The target is a DUF952 domain-containing protein, and the site of interest is a patch of helix, strand and loop where charged side chains lie among aromatic ones.

Target sequence: MALIFHLTYKDAWEAAKPTGEYAAPSLVEEGFIHCSKDIPQLLKVSARLYPGDANLLVLDVDLDKLNSPIKEEPSRSGEIYPHIYGMLNADAVVRERVLKVDADGQHFLEV

The starting binder, an antibody Fv: VH: QVQLQESGPGLVAPSQSLSITCTVSGFDFTKYDFNWVRQPPGKGLEWLGMIEVDGDTDYNSALKSRLSISKDNSKSQVFLKMNSLHTDDTARYYCARQTETYLLYWGQGTTVTVSS VL: DIVLTQSPASLSASVGETVTITCRASGNIYNVLAWYQQKQGKSPQLLVYYADRLKDGVPSRFSGSGSGTQYSLKINSLQPDDFGSYYCQHDDGSSITFGGGTKLEIK

Folding the sequences together gives this model.
Amino acid sequence: MALIFHLTYKDAWEAAKPTGEYAAPSLVEEGFIHCSKDIPQLLKVSARLYPGDANLLVLDVDLDKLNSPIKEEPSRSGEIYPHIYGMLNADAVVRERVLKVDADGQHFLEV
Amino acid sequence: QVQLQESGPGLVAPSQSLSITCTVSGFDFTKYDFNWVRQPPGKGLEWLGMIEVDGDTDYNSALKSRLSISKDNSKSQVFLKMNSLHTDDTARYYCARQTETYLLYWGQGTTVTVSS
Amino acid sequence: DIVLTQSPASLSASVGETVTITCRASGNIYNVLAWYQQKQGKSPQLLVYYADRLKDGVPSRFSGSGSGTQYSLKINSLQPDDFGSYYCQHDDGSSITFGGGTKLEIK
């Protein structure tokens, strides 16, 4: 099972889930949904853009169930990130995890 | 709705300093990198520099000694300062919000004329 | 230190014609290339990102292509609204570079 990971707000995902599909704001604004290839890459994004934010959810996206195409594209740093070019169908999300904040304000996921 | 608006002095004498403010609204200012780009009359676009989410800056190497970019997250503002102005610094100055490797939103720009 | 060489510098064409603008990079830029349109007196507007991804709302008669060091913007069946200046752009992680521009004028 090949997975990619999406960082979202809890309330945004809960609102989208009953509709069967999810559109991150970036899909409308930028043309794709931002994802990460693995948890270390996701944690770089969360630390840079959402420091200390306790309202975040990590979605495990199964590539075999995803209806929209992905493209692997470089960020400004040169690191390659997977991008979903279209809606994320909710049944492709096989796991939802709360992104926790430790005493030092750092994000982590429980094993 | 996303908006970026530049505000600058209009006319500046040579050897003086230029200060331009970019005021933004319609999105979370703290989540994006910002760029300054200028365009002399009748000429092309020239990148001046940028400021990242964490406050790190990069500058056009040819202009680096004269440039300073800063921001104020609480006011949603980005600042450009350029010292030791020359008449060749006459241009329209833009701020732009970066997305990945490209500039998705641009301000309307402000014209600065360097003349005695 | 990537340099973008854009050609031609200016181009005259009639409505309904097809034109191609090129952008040559001094080294491999791995499709990290954007194209902008700037109409007279206006700010630049993004057309294409990642060399061949068309921004939403841009007419399909615009297309980007290329790889390595050679990139192109093609405009099929020119419309009156397409006249203006076009710029290519790269970001190497520490600086942004623009091409010199192409002014597209009505013949």

The site includes Glu29, Glu30, Arg48 and Leu49 in helices, Lys71, Glu73, Pro74 and His83 in strands, and Phe32, His34, Arg76 and Tyr85 in loops. Target residues have no prefix, while H: and L: mark the antibody's heavy and light chains, each numbered sequentially. Binding was never measured, and every structure and effect described here is a computer prediction. Each variant is made from, and compared with, the running best, initially the starting design.

What happens with asparagine in place of H:Asp33, which forms a salt bridge with Arg48 from CDR-H1? Predicted affinity decreases sharply, and the complex can no longer be modelled with confidence. Asparagine has nearly the shape of aspartate but no charge, so the charge is probably what matters.

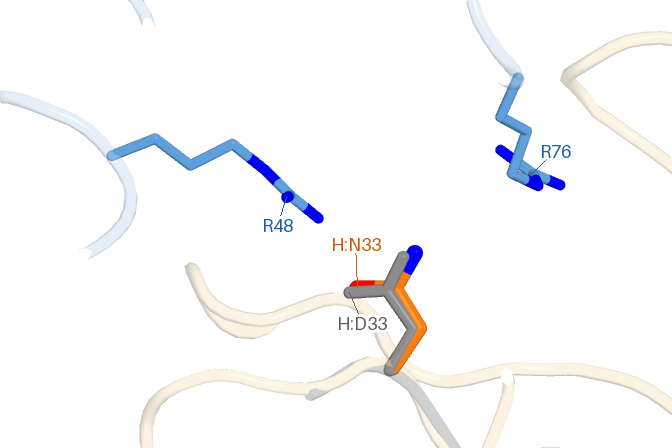
Asparagine in place of H:Asp33, laid onto the earlier pose near Arg48 and Arg76, with the old side chain gray, the new one orange and target residues blue. Each close-up shows one of several predicted models, with close polar atoms joined by dashes; the discussion ignores those that don't recur across predictions.

And what of threonine in place of that same Arg48 partner, H:Asp33? This variant is expected to be a far weaker binder. Again no reliable binding arrangement emerges, suggesting that a hydroxyl cannot replace a carboxylate opposite this arginine.

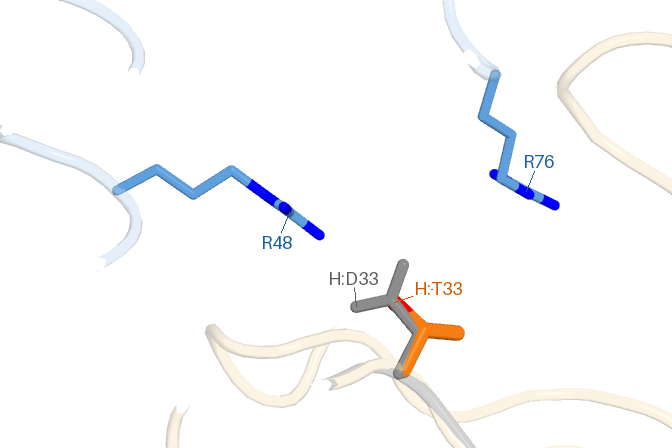
Threonine in place of H:Asp33, laid onto the earlier pose near Arg48 and Arg76.

The framework residue L:Tyr49 hydrogen-bonds to the backbone of Glu30 and rests against Phe32 and Tyr85. How does glutamine fare in its place? The mutation is expected to reduce affinity. Glutamine keeps the hydrogen bond but leaves both rings, while H:Thr101 gains contact with Arg76. The lost packing may contribute, though this alone does not show that the position needs a ring.

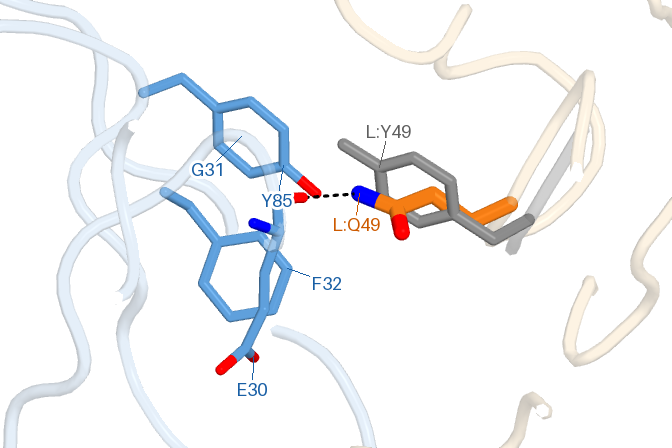
Glutamine in place of L:Tyr49, with Glu30, Gly31, Phe32 and Tyr85.

Next door in CDR-L2, L:Tyr50 lies against Phe32, Glu73, Pro74 and His83 and hydrogen-bonds to the backbone of Pro74. What follows from tryptophan in its place, together with arginine in place of L:Tyr49? Predicted affinity decreases greatly. The modelled complex is too uncertain to show contacts. Two large replacements may crowd this surface, but neither can be blamed individually.

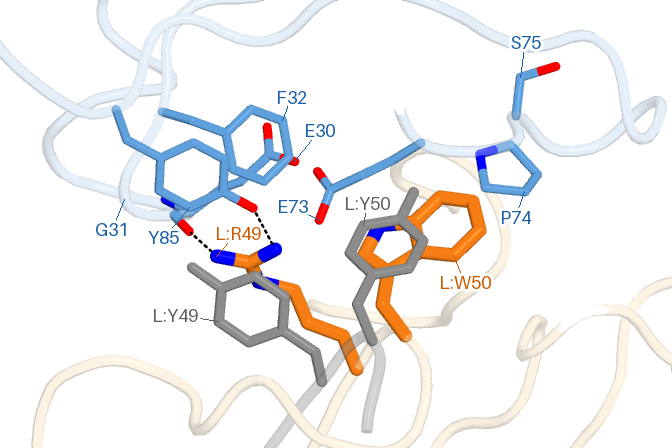
Arginine in place of L:Tyr49 and tryptophan in place of L:Tyr50, with target residues including Glu30, Phe32, Pro74 and Tyr85.

In CDR-H3, H:Thr99 sits against Glu30. What does lysine do in its place? It is expected to reduce affinity severely, and no dependable pose remains. Although lysine could in principle pair with the glutamate, its long side chain may not fit where a short one sat.

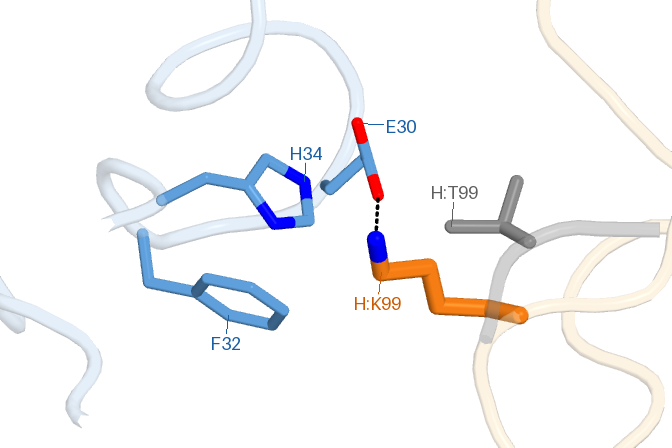
Lysine in place of H:Thr99, with Glu30, Phe32 and His34.

L:Tyr30 only grazes Pro74, while L:Arg53 forms a salt bridge with Glu73 and leans on Tyr85 and the similarly charged Lys71. What about asparagine in place of L:Tyr30 and lysine in place of L:Arg53? Predicted affinity is about the same, and the starting design stays the running best. The asparagine makes no lasting contact, and the lysine repeats the arginine's interactions, including the likely repulsion from Lys71.

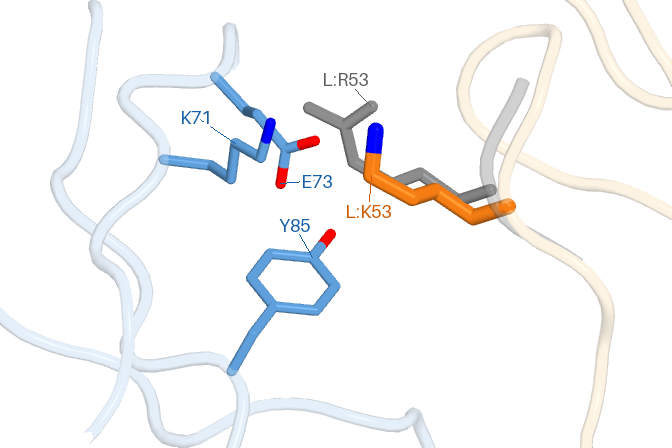
Lysine in place of L:Arg53, with Lys71, Glu73 and Tyr85.

Suppose serine goes in place of L:Arg53, the CDR-L2 residue that meets Lys71, Glu73 and Tyr85: what then? Predicted affinity increases, and this variant becomes the running best. The bridge to Glu73 is gone, but serine hydrogen-bonds to Lys71, L:Asp52 forms a salt bridge with that lysine, and H:Tyr102 hydrogen-bonds to the backbone of Glu30. Removing a positive charge beside Lys71 apparently outweighs the lost bridge.

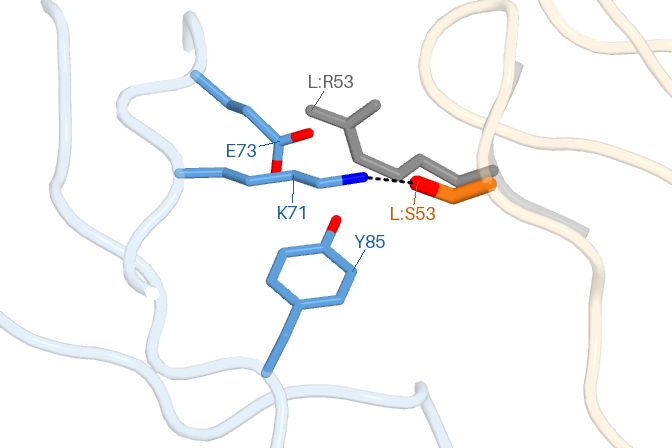
Serine in place of L:Arg53, with Lys71, Glu73 and Tyr85.

H:Tyr105 of CDR-H3 both touches Glu29 and hydrogen-bonds to it. What is the effect of isoleucine in its place? Affinity is expected to change little, so the tyrosine stays. Isoleucine hardly reaches Glu29, which suggests that the tyrosine's contact is dispensable, perhaps because H:Arg97 also engages this glutamate.

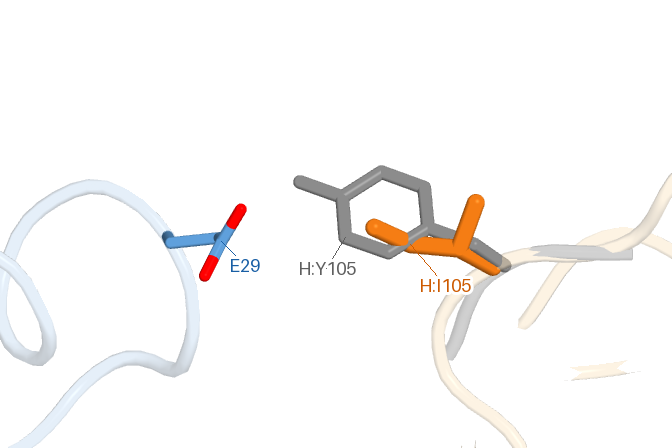
Isoleucine in place of H:Tyr105, with Glu29.

How does the design respond to isoleucine in place of L:Val32, which meets Pro74 from CDR-L1? Predicted affinity holds roughly steady, and the valine is retained. Isoleucine makes the same contact, while H:Glu100 loses one with Phe32. The extra carbon seems to find nothing useful to fill.

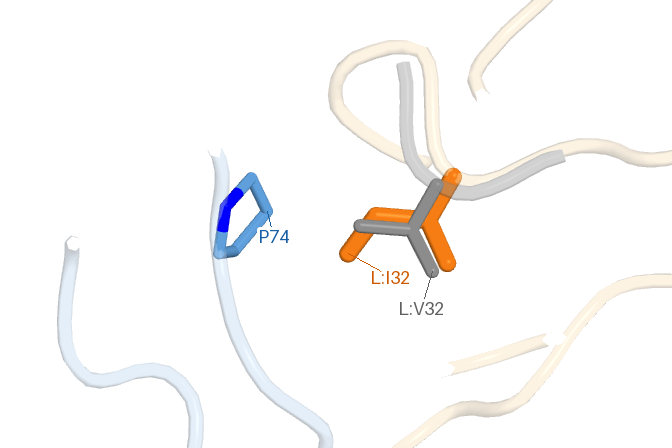
Isoleucine in place of L:Val32, with Pro74.

L:Asp56 in CDR-L2 has no consistent contact with the target. What comes of proline in its place? The mutation is expected to enhance affinity and joins the running best. Proline settles against Glu30 and Gly31, although H:Lys31 loses its packing on Leu49, H:Glu100 its contact with Phe32, and H:Tyr102 its hydrogen bond. The gain plausibly comes from exchanging a negative charge near an acidic stretch for a rigid, nonpolar ring.

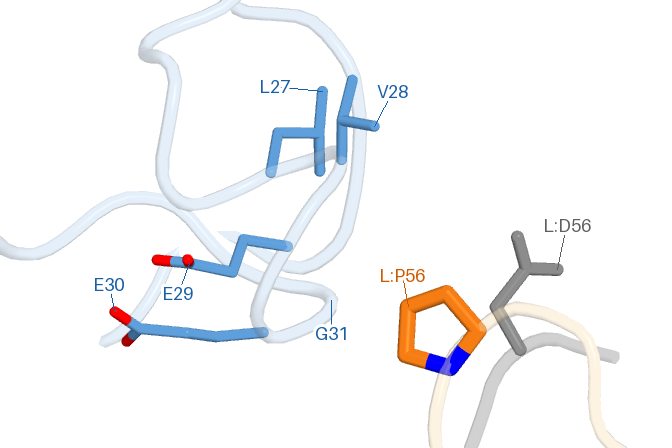
Proline in place of L:Asp56, with the target stretch from Leu27 to Gly31.

What if glycine is put in place of L:Ser53, which now hydrogen-bonds to Lys71? Predicted affinity is essentially unchanged, and serine remains. Glycine has no stable target contact, while L:Tyr49 gains packing on Glu30. Serine's earlier benefit therefore probably owes more to the arginine's departure than to its own hydrogen bond.

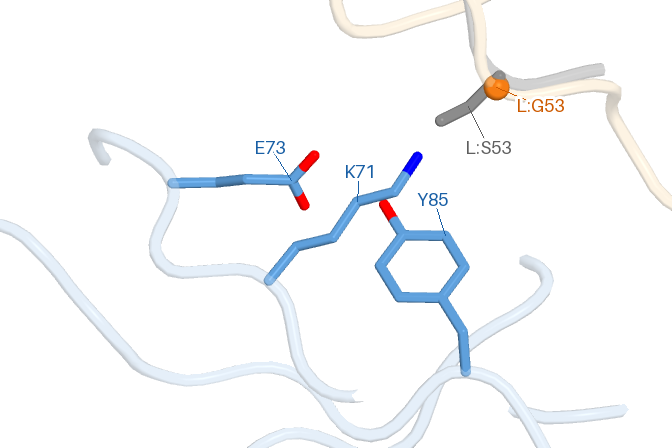
Glycine in place of L:Ser53, with Lys71, Glu73 and Tyr85.

Returning to the salt bridge with Arg48, how does glutamate do in place of H:Asp33? The variant is expected to be a weaker binder. Glutamate only brushes Arg48, and H:Val53 loses contact with that arginine too. With the neutral replacements, this suggests that the position needs both a negative charge and aspartate's shorter reach.

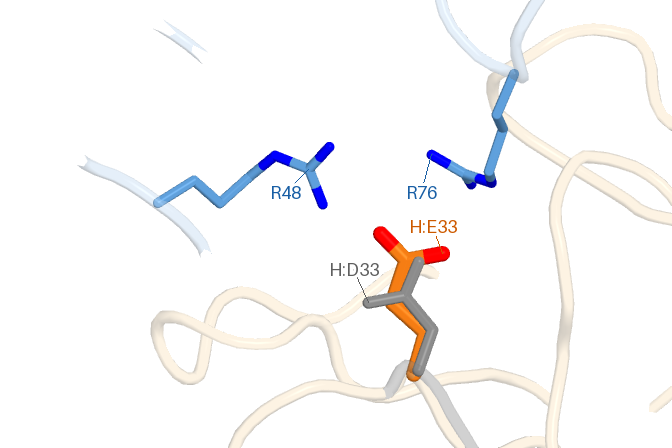
Glutamate in place of H:Asp33, with Arg48 and Arg76.

H:Glu100 in CDR-H3 touches and hydrogen-bonds to His34, and L:Asp91 in CDR-L3 lies against Arg76 in a salt bridge. What results from serine in place of H:Glu100 and glutamate in place of L:Asp91? Predicted affinity decreases steeply. Serine leaves His34 and just skims Pro74 and Arg76, whereas the new glutamate keeps the bridge and H:Glu52 gains packing on Arg76. Losing His34 is the more visible suspect, but the two mutations are not tested separately.

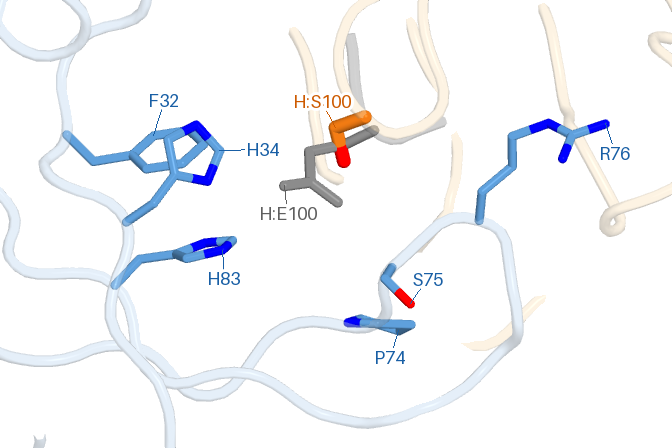
Serine in place of H:Glu100, with target residues including His34, Pro74 and Arg76.

What about aspartate in place of L:Tyr49, with its contacts to Phe32, Tyr85 and the Glu30 backbone? Little change in affinity is expected, and the running best keeps its tyrosine. Aspartate scarcely touches the two rings, but L:Lys55 now hydrogen-bonds to the Glu30 backbone, H:Lys31 hydrogen-bonds to Tyr9, and H:Thr101 meets Arg76. These gains may compensate. A ring thus seems optional here, and the contacts do not fully explain why glutamine, in an earlier background, fared worse.

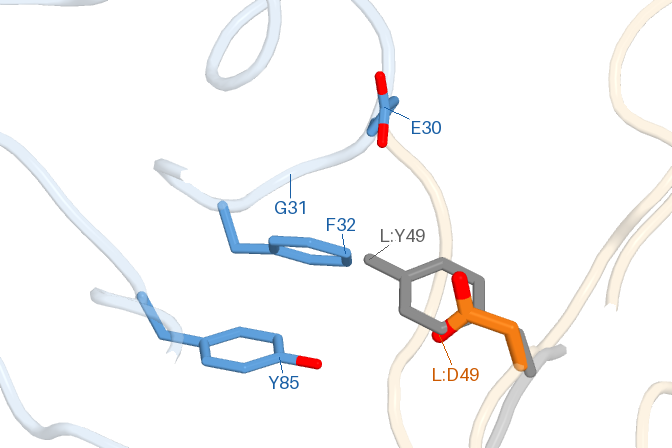
Aspartate in place of L:Tyr49, with Glu30, Gly31, Phe32 and Tyr85.

H:Met50 in CDR-H2 rests on Arg76. Where does glutamate in its place lead? It is expected to reduce affinity. The glutamate forms a salt bridge with Arg76, but H:Asp58 loses its own. With H:Glu52 and L:Asp91 also around this arginine, another acid probably just competes, at the cost of methionine's packing.

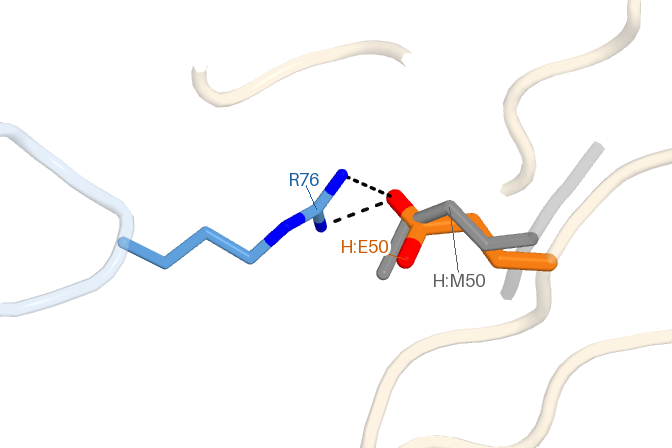
Glutamate in place of H:Met50, with Arg76.

Within CDR-H3, H:Thr99 lies against Glu30, and H:Tyr102 makes only glancing contact with Glu30 and Phe32. What happens with serine in place of H:Thr99 and tryptophan in place of H:Tyr102? This variant is expected to be a stronger binder and becomes the running best. Serine adds a hydrogen bond to Glu30 while staying against it, and tryptophan packs against Phe32. H:Lys31 also regains its packing on Leu49, and H:Thr101 meets Arg76. A small hydrogen-bond donor and a broader ring both seem suited to their partners, though the credit cannot be divided.

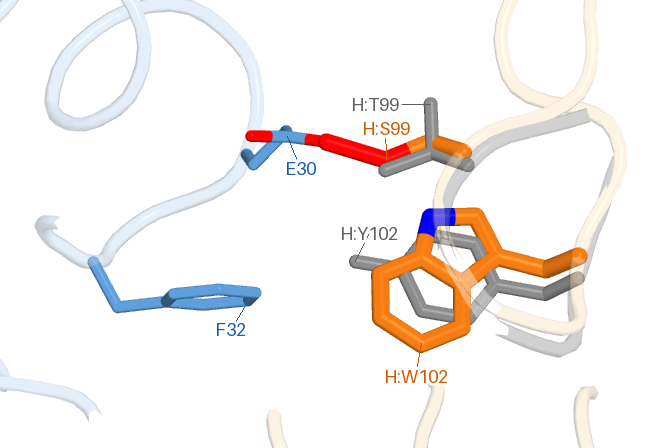
Serine in place of H:Thr99 and tryptophan in place of H:Tyr102, with Glu30 and Phe32.

How does aspartate fare in place of H:Val53, which touches Arg48 from CDR-H2? Predicted affinity decreases. Aspartate keeps the contact and adds a salt bridge, but H:Lys31 loses its packing on Leu49 and H:Ser99 its packing on Glu30. Since Arg48 already has H:Asp33 as a partner, a second acid may not repay the cost of shedding its water and disturbing the fit.

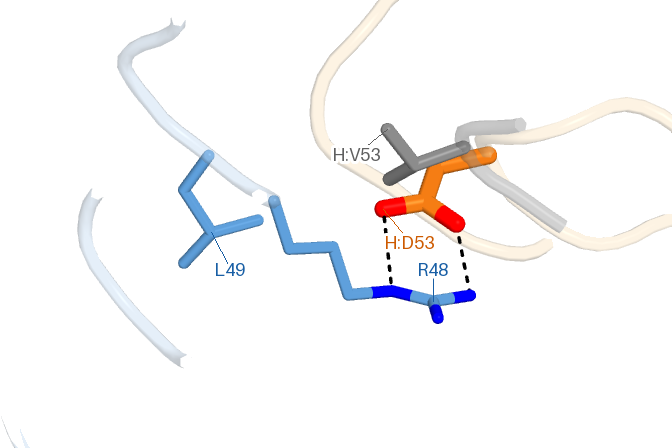
Aspartate in place of H:Val53, with Arg48 and Leu49.

H:Tyr105 hydrogen-bonds to Glu29, and L:Tyr50 spans Phe32, Glu73, Pro74 and His83. What does lysine in place of each do? The pair is expected to reduce affinity greatly. H:Lys105 forms a salt bridge with Glu29, and H:Leu104 gains contact with Glu30. L:Lys50 still touches Glu73 and hydrogen-bonds to the Pro74 backbone, but its packing on Phe32, Pro74 and His83 is gone, as is that of L:Tyr49 on Tyr85. Because H:Tyr105 tolerated isoleucine, the loss of L:Tyr50 is the likelier cause, though lysine is not tested alone at either position.

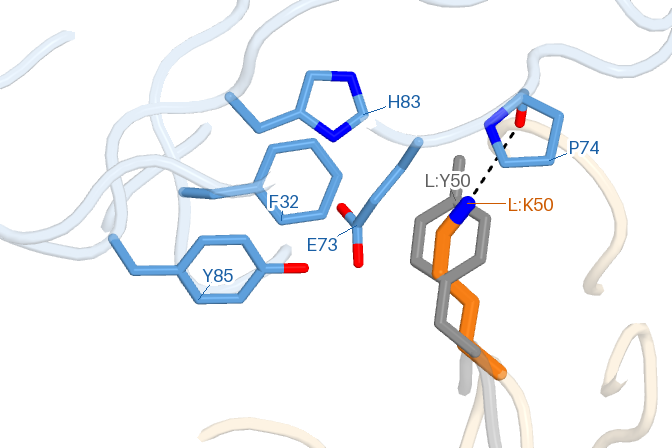
Lysine in place of L:Tyr50, with Phe32, Glu73, Pro74, His83 and Tyr85.

The best design overall carries serine in place of L:Arg53, proline in place of L:Asp56, serine in place of H:Thr99 and tryptophan in place of H:Tyr102. It is expected to be a much stronger binder than the starting design, and its interface is modelled with confidence.

Its sequence: VH: QVQLQESGPGLVAPSQSLSITCTVSGFDFTKYDFNWVRQPPGKGLEWLGMIEVDGDTDYNSALKSRLSISKDNSKSQVFLKMNSLHTDDTARYYCARQSETWLLYWGQGTTVTVSS VL: DIVLTQSPASLSASVGETVTITCRASGNIYNVLAWYQQKQGKSPQLLVYYADSLKPGVPSRFSGSGSGTQYSLKINSLQPDDFGSYYCQHDDGSSITFGGGTKLEIK

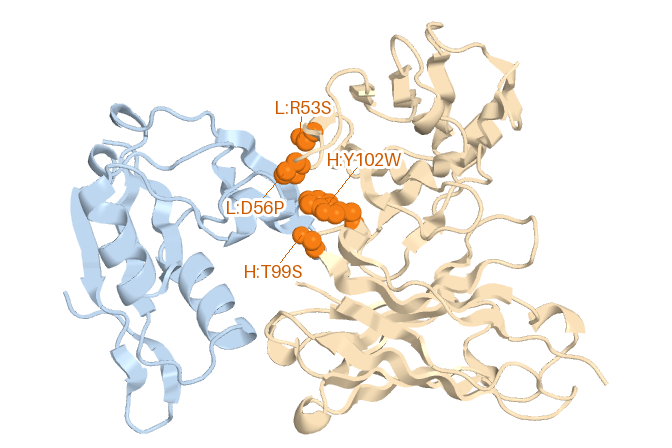
The whole final complex, with the target pale blue, the binder pale orange and the side chains that differ from the start as orange spheres.

What, then, does this target want from a binder? The predictions favor acids precisely placed against its arginines: aspartate at H:33 for Arg48, and H:Glu52, H:Asp58 and L:Asp91 around Arg76, with nonpolar side chains beside them at H:50 and H:53. They favor aromatic cover for Phe32 and its surroundings, from tyrosine at L:50 and tryptophan at H:102, a small hydroxyl-bearing residue at H:99 facing Glu30, and keeping H:Glu100 at His34, although much of that evidence comes from paired mutations. On the light chain they also prefer a small, uncharged residue at L:53 beside Lys71, and proline at L:56 against Glu29, Glu30 and Gly31. Positions H:105 and L:32 tolerate isoleucine, while L:49 gives mixed answers.

The predictions argue against neutralizing or lengthening H:Asp33, putting lysine at H:99, keeping a positive charge beside Lys71, and adding acids around arginines that already have partners. On this surface, a new salt bridge is not expected to help when it displaces contacts that already fit.